Designing a minibinder against the toxin YoeB

The binder covered a surface of the toxin YoeB formed by its N-terminal strand and the two helices that follow. The strand offered backbone hydrogen bonds, while the helices presented aromatic and aliphatic side chains bordered by polar ones. All structures and binding effects described here were computed, not measured.

Target sequence: MRLIFAANAWEDYLYWQKSDRKILNRINTLIKDIQRQPFEGIGKPEPLKHGLSGYWSRRITDEHRMVYKVEDDSILIAQLRYHY

Starting binder, 63 residues: MTRAEWVAFAEFARRWARENGRDDEIVVNPPDEDVPEGEVELGPDALTDSFLEALREFLEARQ

Binder Gly38, Val40 and Leu42 formed backbone hydrogen bonds with target Ala7, Phe5 and Leu3, respectively, and binder Phe9, Val40 and Leu55 gathered around target Trp10. Each mutant was made from, and compared with, the baseline, meaning the best design so far.

The first mutant changed glycine 43 to isoleucine and leucine 52 to valine, and was expected to reduce affinity greatly. Binder Leu52 had rested against target Tyr13, its backbone hydrogen-bonded to Gln17; the shorter valine met target Leu24 instead. Ile43 only grazed the target, and binder Met1 and Trp6 lost contacts, suggesting a shifted fit.

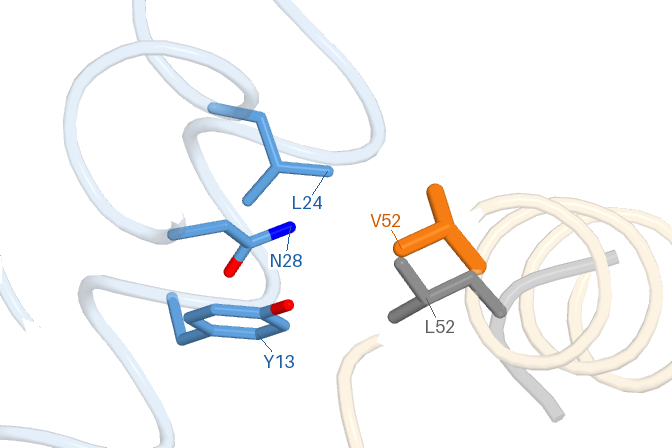
Leucine 52 (gray) to valine (orange), with target Tyr13, Leu24 and Asn28 in blue. These views use one predicted model apiece and draw its polar contacts as dashes; some don't hold up in repeat predictions, and the text doesn't count them.

Changing phenylalanine 9 to glutamate and leucine 55 to isoleucine was also expected to reduce affinity sharply. Both original residues had contacted target Trp10, and no reliable binding geometry emerged without them. A charge beside the indole, altered branching, or both may have been responsible.

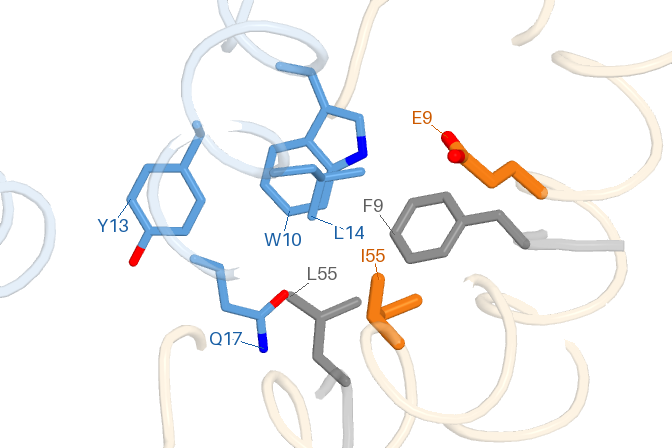
Leucine 55 to isoleucine and phenylalanine 9 to glutamate, with target Trp10, Tyr13, Leu14 and Gln17.

Aspartate 45 to tryptophan with glutamine 63 to aspartate left predicted affinity about unchanged. Binder Asp63 formed a salt bridge with target Lys18, while position 45 still made no lasting contact. Binder Leu42 lost its backbone bond to target Leu3, perhaps offsetting the gain, and the baseline stayed.

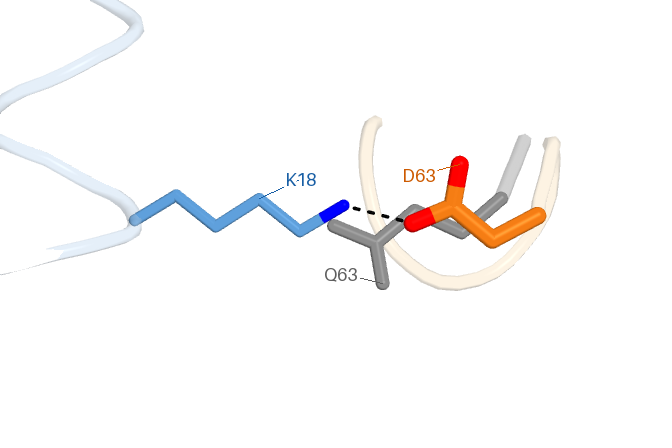
Glutamine 63 to aspartate, with target Lys18.

For leucine 42 to tyrosine and leucine 47 to tyrosine, a large reduction in affinity was expected. Binder Leu42 had fitted against target Leu3 and Phe5, and binder Leu47 against target Tyr13. The mutant could not be placed with confidence, possibly because a bulky, polar-tipped ring did not fit at one or both sites.

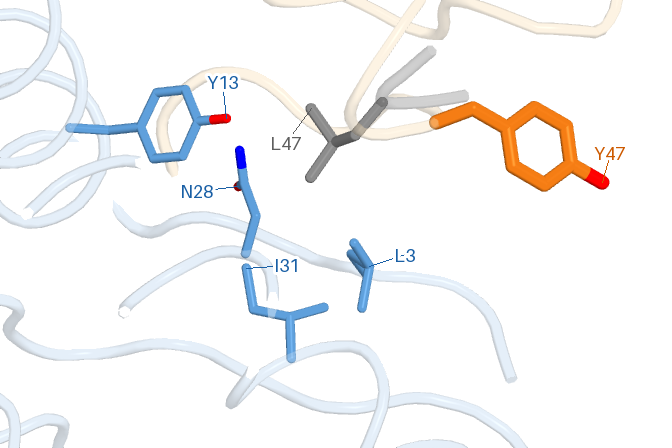
Leucine 47 to tyrosine, overlaid on the earlier pose, with target Leu3, Tyr13, Asn28 and Ile31.

Aspartate 24 to tyrosine and glutamate 37 to leucine were together expected to reduce affinity. Binder position 24 skimmed target Arg2 before and after, and position 37 lost only a glancing contact with target Ala7. These small differences did not explain the result.

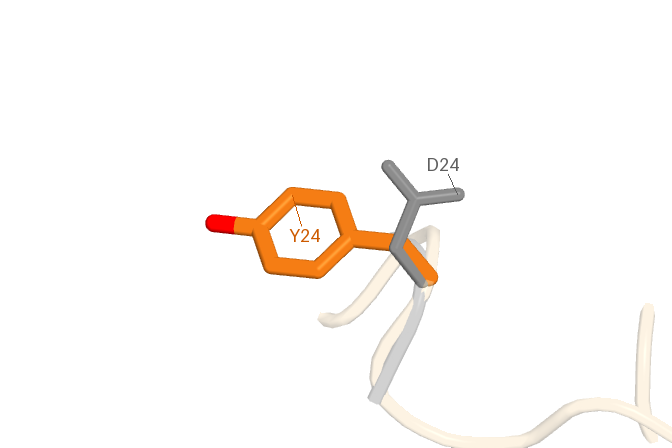
Aspartate 24 to tyrosine, with no target residue close enough to draw.

The mutant carrying valine 40 to methionine and leucine 52 to threonine was expected to have much lower affinity. Binder Met40 preserved the contacts with target Phe5 and Trp10, whereas Thr52 exchanged packing against target Tyr13 for a hydrogen bond to Asn28. Binder Met1 and Trp6 also lost contacts, and new salt bridges to target Arg2 apparently did not compensate.

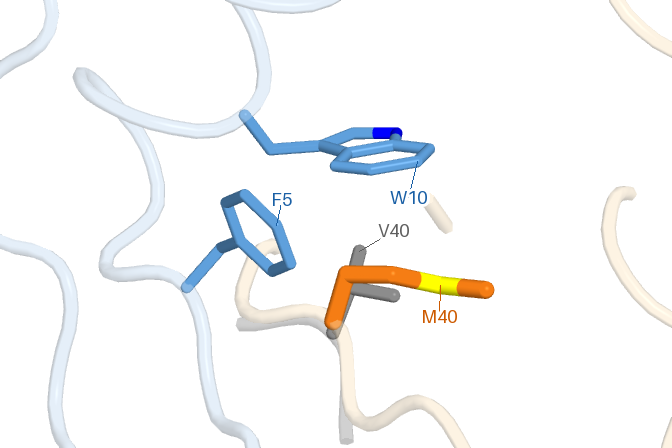
Valine 40 to methionine, with target Phe5 and Trp10.

Tryptophan 6 to valine, paired with leucine 42 to isoleucine, was expected to reduce affinity severely. Binder Trp6 had covered target Ala7, and Leu42 had lain along the target strand. No dependable complex was predicted; losing the large ring was a plausible cause, but this mutant alone could not separate the substitutions.

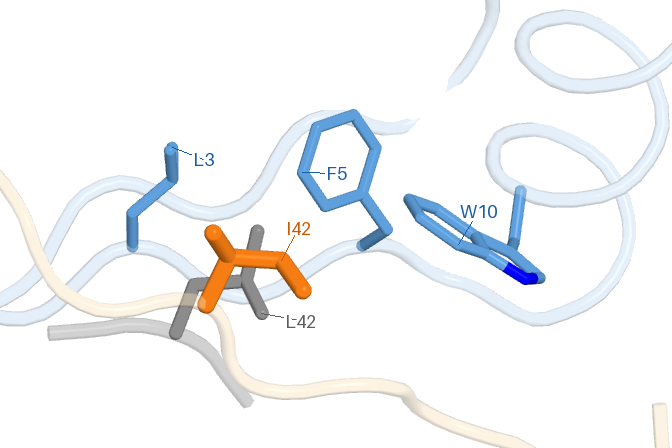
Leucine 42 to isoleucine, with target Leu3, Phe5 and Trp10.

With leucine 55 to lysine and leucine 59 to tyrosine, expected affinity fell steeply. Both leucines had touched target Leu14, and binder Leu55 also met target Trp10. The binder's placement became uncertain, as might follow from pushing a charge and a larger ring into a hydrophobic patch.

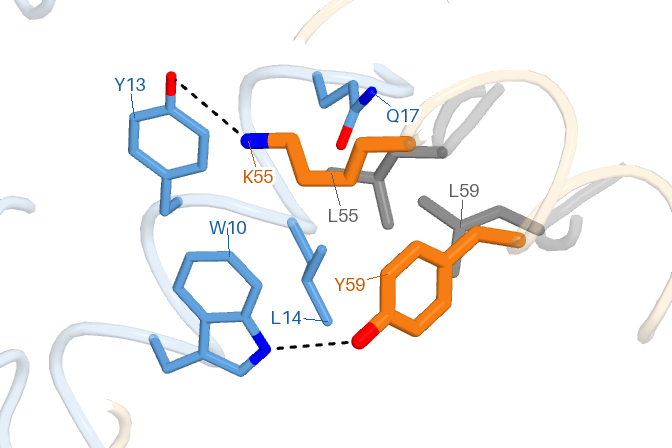
Leucine 55 to lysine and leucine 59 to tyrosine, with target Trp10, Tyr13, Leu14 and Gln17.

Changing phenylalanine 9 to tryptophan and arginine 56 to leucine was expected to reduce affinity. Binder Trp9 still lay against target Trp10, while Leu56 removed a positive charge near target Arg21 and reached target Gln17. Both changes looked chemically reasonable, so the contacts left the loss unexplained.

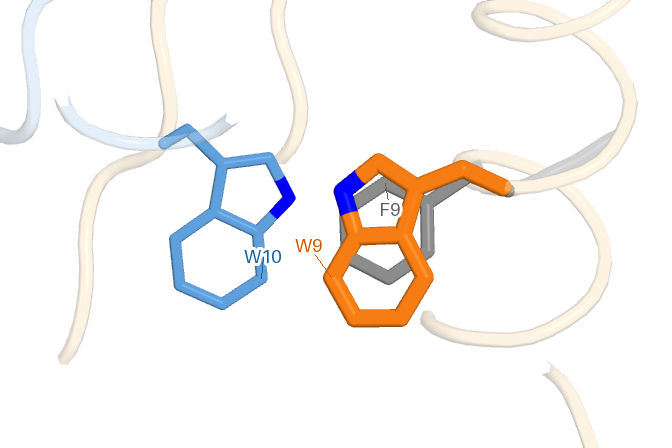
Phenylalanine 9 to tryptophan, with target Trp10.

Methionine 1 to leucine with leucine 47 to proline brought a large expected reduction in affinity. The original residues had engaged target Glu11 and Tyr13, respectively, and the mutant had no convincing bound arrangement. Proline restricts the backbone and may have distorted its loop, although its effect was not isolated.

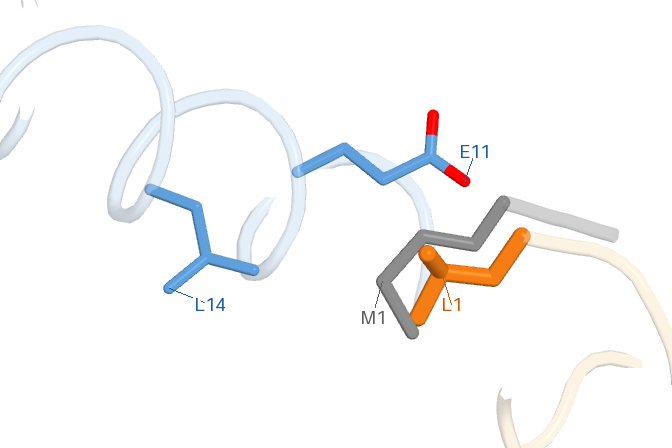
Methionine 1 to leucine, with target Glu11 and Leu14.

Leucine 42 to methionine and leucine 55 to tryptophan were likewise expected to reduce affinity greatly. Between them, the leucines had covered target Leu3, Phe5, Trp10 and Leu14. No trustworthy pose remained, hinting that this patch had little room for longer or bulkier side chains.

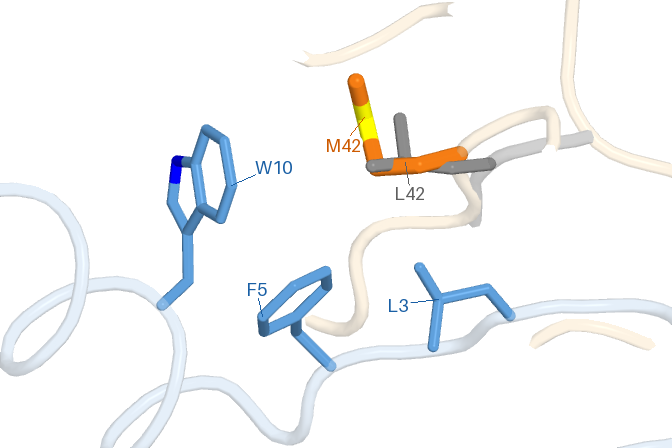
Leucine 42 to methionine, with target Leu3, Phe5 and Trp10.

For glutamate 41 to aspartate and arginine 56 to tyrosine, the expectation was much reduced affinity. Binder Asp41 gained a salt bridge with target Arg2, and Tyr56 leaned on target Gln17 and Arg21. However, binder Met1 and Trp6 let go of target Glu11 and Ala7, which may have outweighed the local gains.

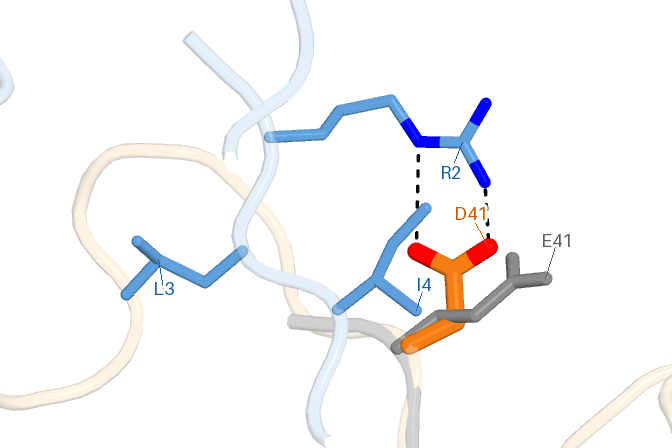
Glutamate 41 to aspartate, with target Arg2, Leu3 and Ile4.

Aspartate 45 to isoleucine with glutamine 63 to methionine was expected to reduce affinity sharply. Neither position engaged the target appreciably, before or after. Binder Pro44 lost its backbone hydrogen bond to target Gln35, but other contacts appeared, and the size of the loss had no clear explanation.

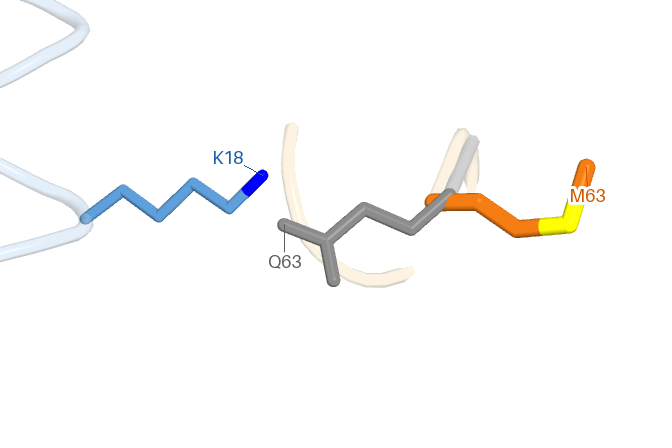
Glutamine 63 to methionine, with target Lys18.

Changing glycine 38 to proline and leucine 42 to isoleucine was expected to leave affinity much the same. Binder Pro38 kept the backbone bond to target Ala7 and added packing there. Ile42 kept its backbone bond too, while its side chain moved from target Leu3 and Phe5 to Phe5 and Trp10. The pair was not carried forward, but its tolerance pointed to the removal of binder Trp6 as the likelier problem in the earlier Ile42 mutant.

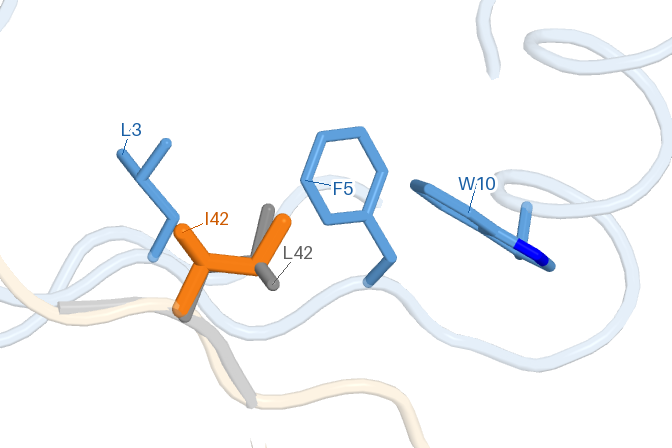
Leucine 42 to isoleucine, with target Leu3, Phe5 and Trp10.

Aspartate 24 to glutamate and leucine 52 to asparagine lowered the expected affinity. Binder Glu24 made no stable contact, while Asn52 hydrogen-bonded to target Tyr13 and Gln17. As with valine and threonine at this position, packing against target Tyr13 vanished and the binder's N-terminal contacts rearranged, suggesting that polar bonds were a poor replacement for leucine's bulk.

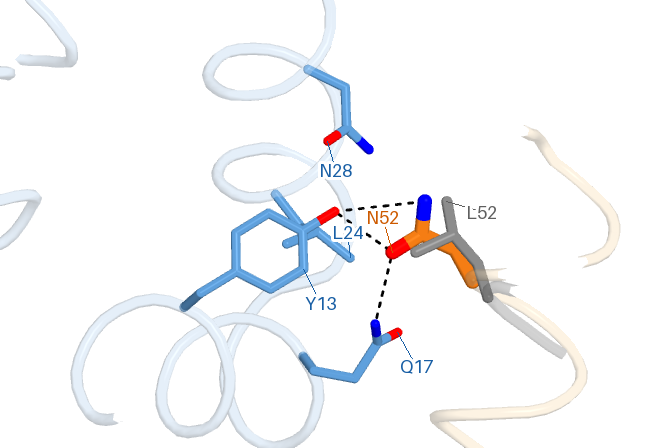
Leucine 52 to asparagine, with target Tyr13, Gln17, Leu24 and Asn28.

Aspartate 32 to threonine with leucine 42 to isoleucine was expected to enhance affinity, and this mutant became the baseline. Binder Ile42 again reached target Phe5 and Trp10, and its β-branched shape generally suits a strand. Nearby, binder Glu39 settled against target Ile4 and binder Glu41 formed a salt bridge with target Arg2. Binder position 32 had no persistent contact in either form, yet isoleucine had brought no gain alongside Pro38, so the credit belonged to the pair.

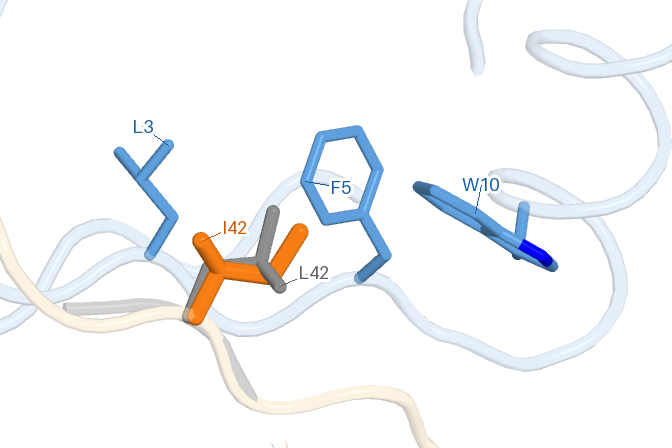
Leucine 42 to isoleucine, with target Leu3, Phe5 and Trp10.

On that baseline, arginine 22 to leucine and leucine 47 to phenylalanine were expected to enhance affinity, and both were kept. Binder Leu47 had contacted target Leu3 and Tyr13; the phenyl ring spanned target Leu3, Asn28, Ile31 and Lys32. Binder Asp49 gained a salt bridge to target Lys32, and binder Leu52 shifted from target Tyr13 to Asn28. The broader packing plausibly outweighed lost contacts with target Gln35 and Leu14, although an indirect contribution from binder Leu22, which lacked steady contact, could not be excluded.

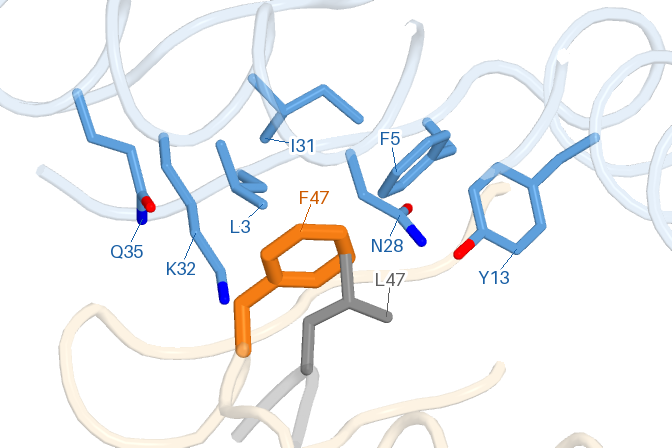
Leucine 47 to phenylalanine, with target Leu3, Phe5, Tyr13, Asn28, Ile31, Lys32 and Gln35.

This mutant, carrying Leu22, Thr32, Ile42 and Phe47, was the best overall, with predicted affinity far above that of the starting binder.

Final sequence: MTRAEWVAFAEFARRWARENGLDDEIVVNPPTEDVPEGEVEIGPDAFTDSFLEALREFLEARQ

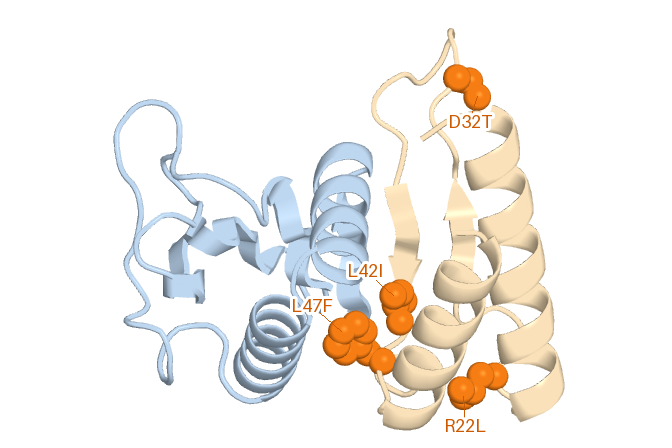
The final complex, with the target pale blue, the binder pale orange and the substituted side chains as orange spheres.

The predictions favored a binder that paired its backbone at positions 38, 40 and 42 with target Ala7, Phe5 and Leu3, and enclosed target Trp10 in hydrophobic side chains: aromatic at binder positions 6 and 9, compact and aliphatic at 40, 42 and 55. They also favored phenylalanine at binder position 47 against the target's second helix, aspartate at 49 near target Lys32, leucines at 52 and 59, and methionine at 1 beside target Glu11.

Because substitutions came in pairs, the warnings were tentative. The predictions disfavored mutants with charges at binder positions 9 or 55, a small residue at 6, shorter or polar residues at 52, tyrosine or methionine at 42, tyrosine or proline at 47, or any tested replacement of Leu55. New salt bridges at the rim did not rescue predicted affinity when packing elsewhere was lost.